The starting design is a nanobody modelled against a four helix bundle protein from Bacillaceae, with CDR2 lying across the target's helices and CDR3 running along a neighbouring loop.

Target: MYKDFRELNVSQRIRAYDKGIYGISITFPKFEERELGSQLRRASSSVYLNLAEGNGQGYEKKEITHLSTCLGSLAEVKACLDLALDRSYIDQETHKSFDKEATEFIKILYKLKSNLESKS

Starting nanobody: QVQLVESGGGLVQAGDSLRLACAASGITLSDYAMGWFRQAPGKEREYIARILRTGLWAYYADSVKGRYTISRDNAKNTAYLQMNSLKPEDTANYYCAALKSIDTKGGEEDYDYWGQGTQVTVSS

Predicted complex (target, then binder):
Amino acid sequence: MYKDFRELNVSQRIRAYDKGIYGISITFPKFEERELGSQLRRASSSVYLNLAEGNGQGYEKKEITHLSTCLGSLAEVKACLDLALDRSYIDQETHKSFDKEATEFIKILYKLKSNLESKS
Amino acid sequence: QVQLVESGGGLVQAGDSLRLACAASGITLSDYAMGWFRQAPGKEREYIARILRTGLWAYYADSVKGRYTISRDNAKNTAYLQMNSLKPEDTANYYCAALKSIDTKGGEEDYDYWGQGTQVTVSS
């Protein structure tokens, strides 16, 4: 049975997270717009888009593959945020808030992936 | 001269909602992250909410998450704190604060300007 991925609580949170990532990325120095800023935005949107492409329930190997990509993209987001902090583009409390939310997404998506893998 | 003036505090009953406003003069709030803090009698001041200068990211202390919403209206040079499902333990003096610099930790000690506070009292 088809279930719209937008109805997932984690999907709504990832969408809000991406808006926040976009917001900080546009405050980086202009030379970063196509560099670190672009890398950060791409990694963040990749999380949401791969969740959408894996849209479905149950035991599909395609969904597991897309969840793995989401996890990799979340790791990339965390790394880009580390670099932004190192370059003084964001303060420590801002970094902590984004990093904490990304960690929560990783826990949620890893559990979803593990559940699907145990049923295959 | 820079001023942040909180308003909207008062006495309410448990379960009620209240909206605080923080009106700024002498600065342009769109250049600042805005924070809300509270201090209950006999307790240390608690950092409860922050909204980034773009308005696109906000975060909250666990004690208020899901019940409070920080927002900003840069055209009115004002920040807001919507407080829902209020409890007696939310009784405190509430302060808004503004922070411009990002080359800091972004904690309480780094805020550039502070309001004088507005009292919120929640009776059972």

Numbering is sequential along each chain, not an antibody scheme. All structures and outcomes here are predictions, with no experiment behind them.

In CDR2, R50 forms a salt bridge with target D91, while L52, R53, L56 and Y59 rest on the helices. W57 sits against target Y17, G20, F98 and E101 and hydrogen bonds to S97. In CDR3, I102 touches target Y89, and K105 lies along target Q92 and E93.

The first variant is G107A, at a CDR3 glycine that only grazes target E93. It is predicted to be very harmful. The model no longer places the nanobody with confidence. Glycine allows backbone angles that other residues resist, and the loop may need them here.

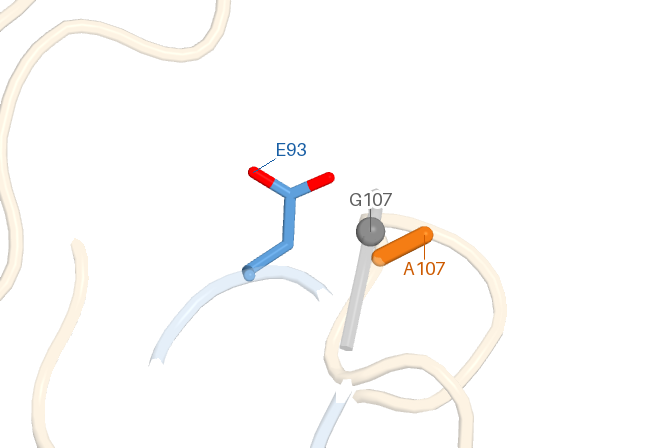
G107A beside target E93, with the old side chain gray, the new one orange and target residues blue. These views use one predicted model apiece and draw its polar contacts as dashes; a bond that most other predictions lack is treated as absent in the text.

R50G removes the CDR2 side chain that pairs with target D91. This is a far poorer predicted binder than the start, and no reliable binding arrangement emerges. Glycine cannot form the salt bridge, which suggests that this charge pair helps anchor the complex.

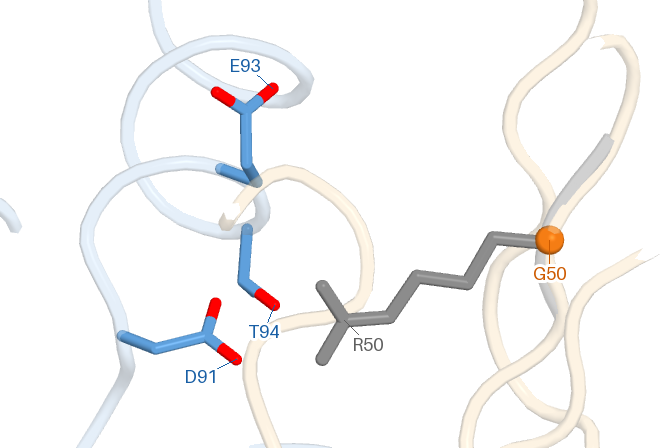
R50G overlaid on the earlier pose, with target D91, E93 and T94.

T104Y changes a CDR3 threonine that brushes target D91 and Q92. The edit is expected to hurt badly, and the docking becomes uncertain. A tyrosine ring may be too large for a position so close to the target's loop.

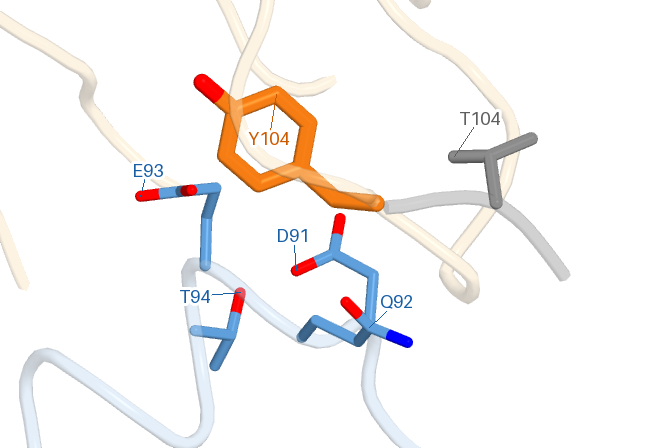
T104Y overlaid on the earlier pose, with target D91 through T94.

Next is K105R. The lysine lies against target Q92, and its backbone hydrogen bonds to that of E93. Although the charge is conserved, the swap is predicted to be strongly harmful. No dependable pose remains, perhaps because arginine's broad, flat tip fits less well than lysine's small amine.

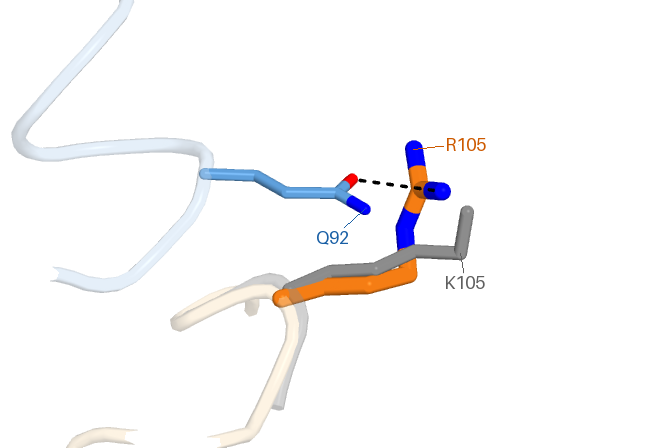
K105R next to target Q92.

Y59W enlarges a CDR2 aromatic that rests on target S97. The result is a better predicted binder and becomes the current lead. Tryptophan keeps S97 and also reaches E93 and T94, so the gain plausibly comes from covering more of this helix.

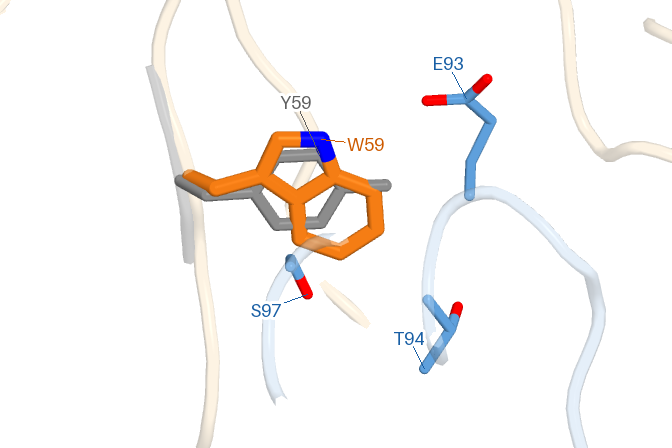
Y59W with target E93, T94 and S97.

On that background, G107N replaces the glycine near target E93 with asparagine. It is expected to hurt severely, leaving the binding position unresolved. Asparagine often substitutes for glycine in turns, so the problem may be space as well as backbone shape.

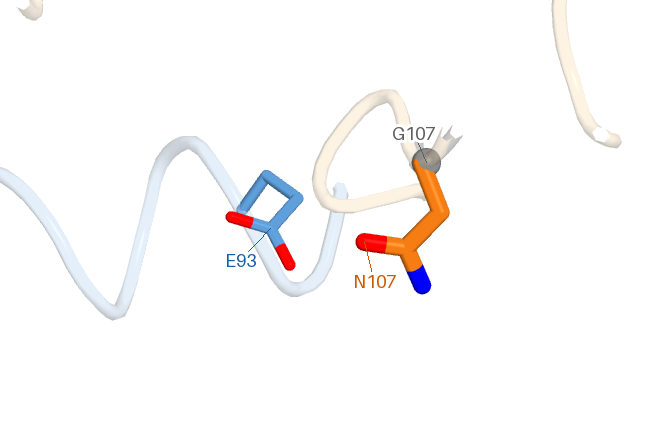
G107N overlaid on the earlier pose, near target E93.

W59L puts a smaller, aliphatic side chain where tryptophan covers target E93, T94 and S97. This is a poorer predicted binder than the current lead. Leucine keeps E93 and S97 but loses T94. Elsewhere, binder R53 gains contact with target T27, while binder K105 loses a backbone hydrogen bond to target Q92. The losses seem to outweigh the gain in this setting.

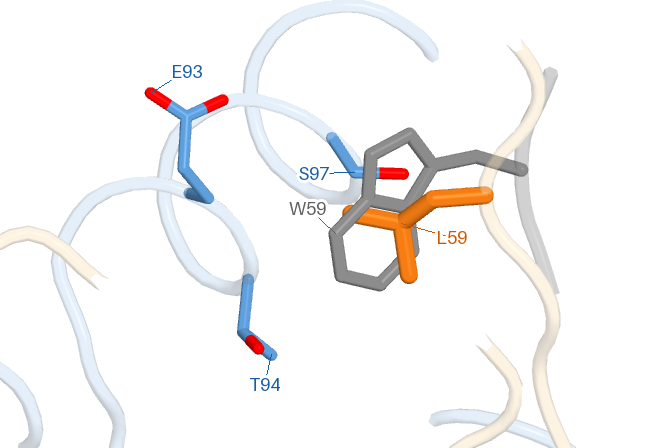
W59L with target E93, T94 and S97.

K105R is now tried with W59 present, where the lysine touches target Q92 and makes backbone hydrogen bonds to both Q92 and E93. Predicted binding is much poorer. Arginine retains all of these contacts, so they do not explain the drop.

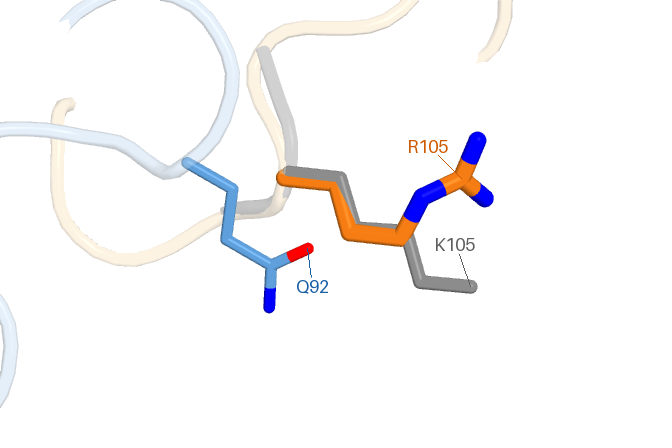
K105R beside target Q92.

I102R puts a long, charged side chain in CDR3 where isoleucine leans on target Y89. The edit is predicted to be helpful and joins W59 in the current lead. Arginine hydrogen bonds to the backbones of target T27 and Y89 and to the T27 side chain, and it lies against Y89 and I90. Backbone hydrogen bonds also appear from binder R102 to target D91 and from binder T104 to target Q92. The likely advantage is that arginine can donate hydrogen bonds to both helix and loop, which isoleucine's hydrocarbon side chain cannot.

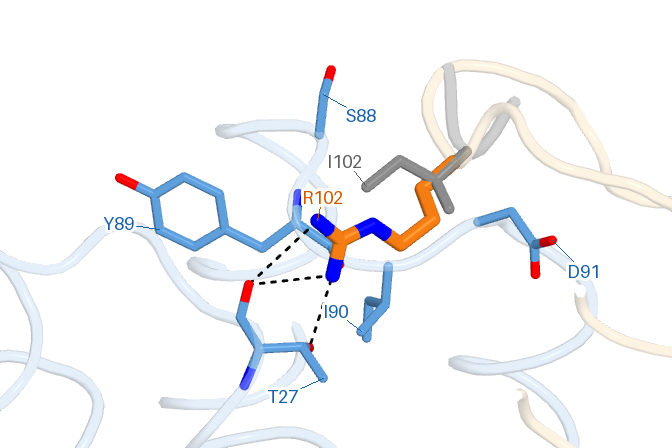
I102R with target T27, S88, Y89, I90 and D91.

T104V swaps a hydroxyl for a methyl at the residue whose backbone now pairs with target Q92. The variant is a much poorer predicted binder, with no trustworthy pose. Since valine is about the same size as threonine, bulk alone is an unlikely explanation. Both it and tyrosine remove a hydroxyl close to the backbone, which may help hold the loop's shape.

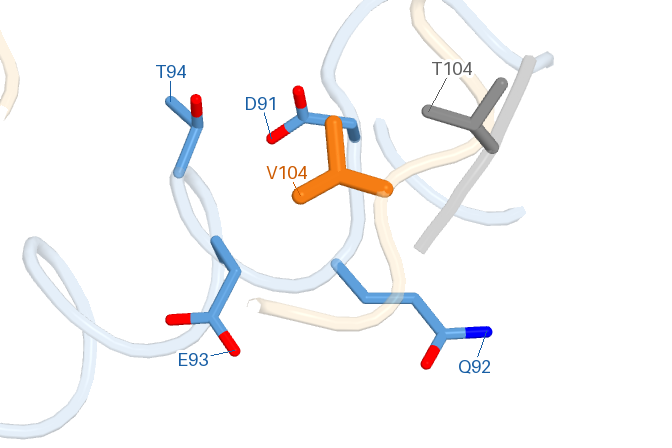
T104V overlaid on the earlier pose, with target D91 through T94.

In CDR2, L52P replaces a leucine resting on target T94. This is expected to hurt a great deal, and the model cannot settle on a complex. Proline shortens the hydrophobic side chain and restricts the backbone, and either could disturb CDR2.

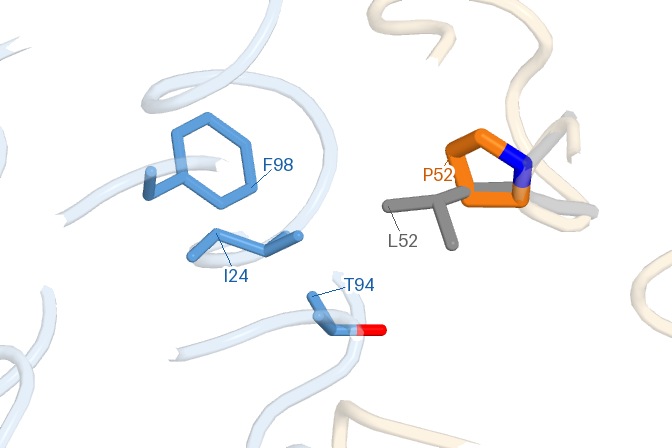
L52P overlaid on the earlier pose, with target I24, T94 and F98.

T54H changes a CDR2 threonine at the fringe of target G23 and T27. Histidine is predicted to be very harmful. It settles against G23, but binder L56 loses its own contact there, so the ring may be displacing a more useful neighbour.

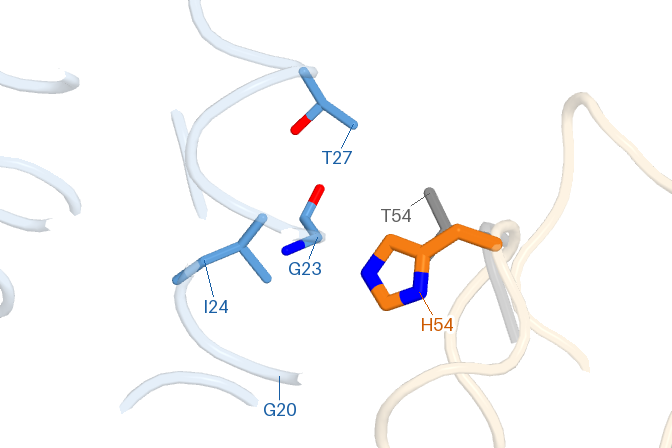
T54H with target G20, G23, I24 and T27.

G107S places a small polar side chain at the glycine bordering target E93. It is a far poorer predicted binder, without a convincing pose. Alanine, asparagine and serine all fare alike, which points to a need for glycine itself.

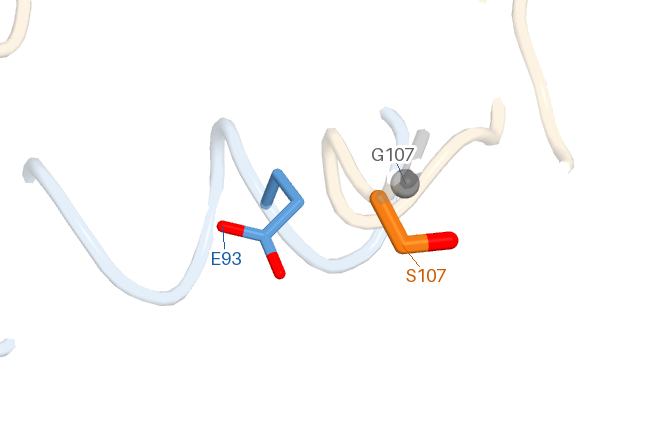
G107S overlaid on the earlier pose, near target E93.

K105R returns, this time alongside R102, with the lysine still touching target Q92 and backbone-bonded to Q92 and E93. The edit is expected to hurt heavily, and the nanobody's placement becomes uncertain. The preference for lysine holds across these backgrounds, though its cause remains unclear.

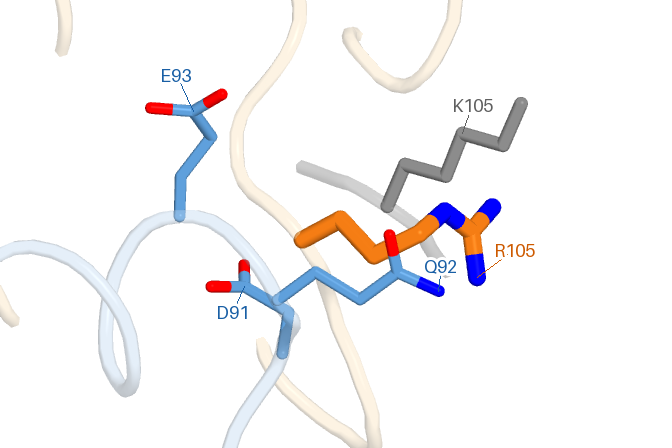
K105R overlaid on the earlier pose, with target D91, Q92 and E93.

L56G strips away the CDR2 leucine that covers target K19 and G23. The change is predicted to be highly harmful, and no confident complex is found. A target glycine leaves an open patch on the helix, and leucine probably fills it while resting on the hydrocarbon stem of K19.

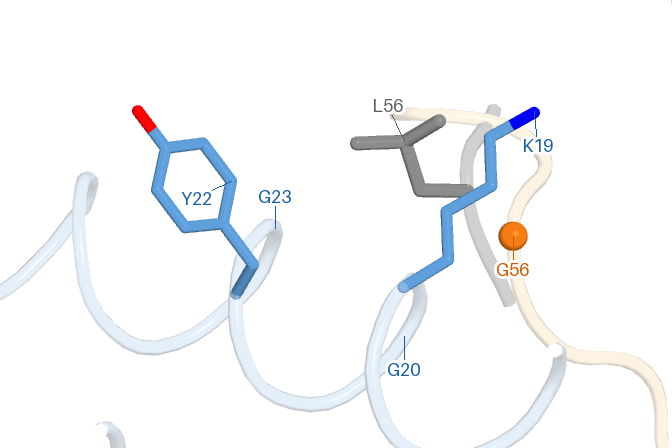
L56G with target K19, G20, Y22 and G23.

D103R reverses the charge of a CDR3 aspartate that touches and hydrogen bonds to target S88. It is a poorer predicted binder than the current lead. Arginine only skims S88, and binder T104 loses its backbone bond to target Q92. A short hydrogen bond acceptor appears to suit this spot better.

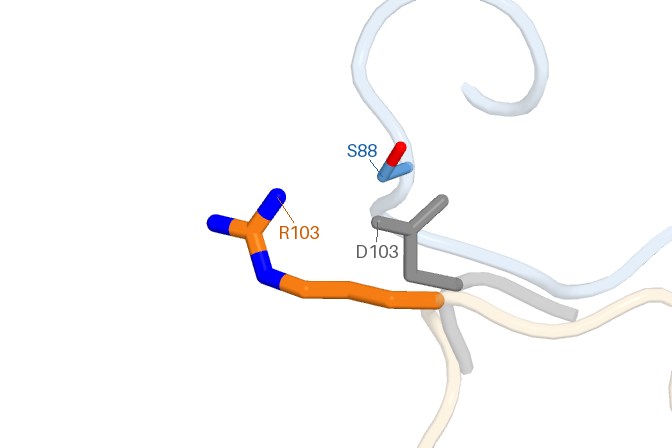
D103R beside target S88.

W59L is tried with R102 in place, a background in which the tryptophan rests only on target S97. Here the edit is expected to help, and the variant becomes the current lead. Leucine touches target E93 and S97. As before, binder R53 gains target T27 and binder K105 loses its backbone bond to target Q92. This time, however, there is no T94 contact to give up, which may explain why the same edit has the opposite outcome.

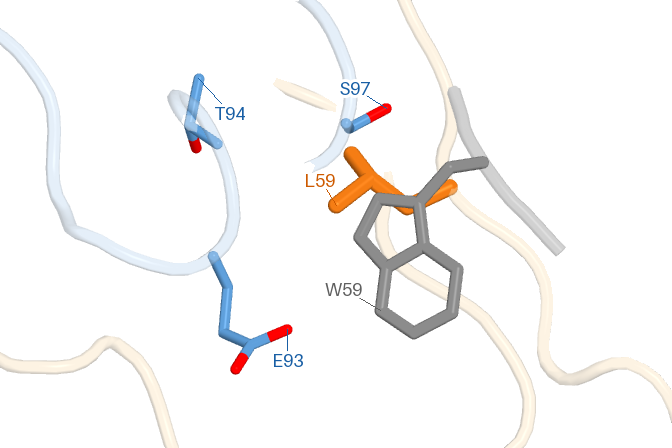
W59L in the R102 background, with target E93, T94 and S97.

G106F adds a ring at a CDR3 glycine that lightly contacts target D91 and E93. It is predicted to be very harmful, with no well-defined pose. Phenylalanine could crowd these acidic residues or strain the loop's backbone.

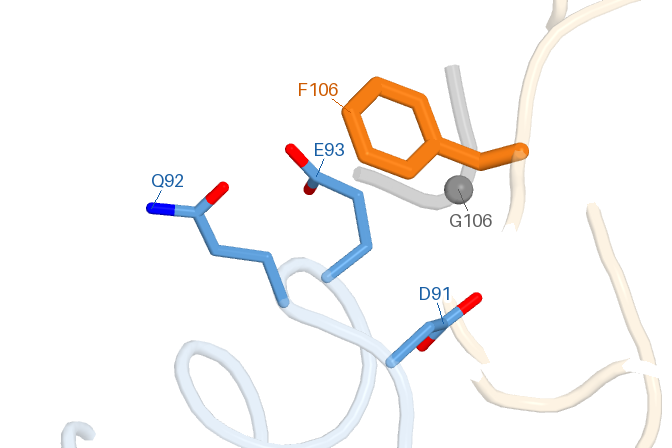
G106F with target D91, Q92 and E93.

The best design overall is Y59L/I102R relative to the start. It is a far better predicted binder than the starting nanobody, and its interface is modelled with confidence.

Final nanobody: QVQLVESGGGLVQAGDSLRLACAASGITLSDYAMGWFRQAPGKEREYIARILRTGLWALYADSVKGRYTISRDNAKNTAYLQMNSLKPEDTANYYCAALKSRDTKGGEEDYDYWGQGTQVTVSS

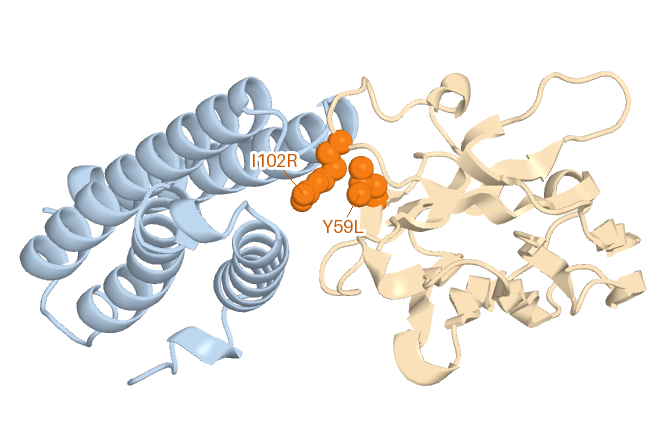
The whole final complex, with the target pale blue, the binder pale orange and the side chains that differ from the start as orange spheres.

On the target's helices, the predictions favor hydrophobic cover: binder L52 on target T94 and F98, and binder L56 on target K19 and G23. Binder W57 and R53 also contribute contacts, though neither is varied here. At binder position 59, facing target E93 and S97, leucine is preferred with R102 and tryptophan with I102, so that choice is worth rechecking whenever the rest of the interface changes.

Around the target's loop, they favor specific polar partners: binder R50 for target D91, R102 bridging target T27 and Y89, and D103 for target S88. Binder T104 and K105 pair backbone to backbone with target Q92 and E93, and even the conservative swaps to valine and arginine, respectively, are expected to hurt. The models also argue against adding side chains at binder G106 or G107, putting proline at 52 or histidine at 54, and cutting R50 or L56 back to glycine.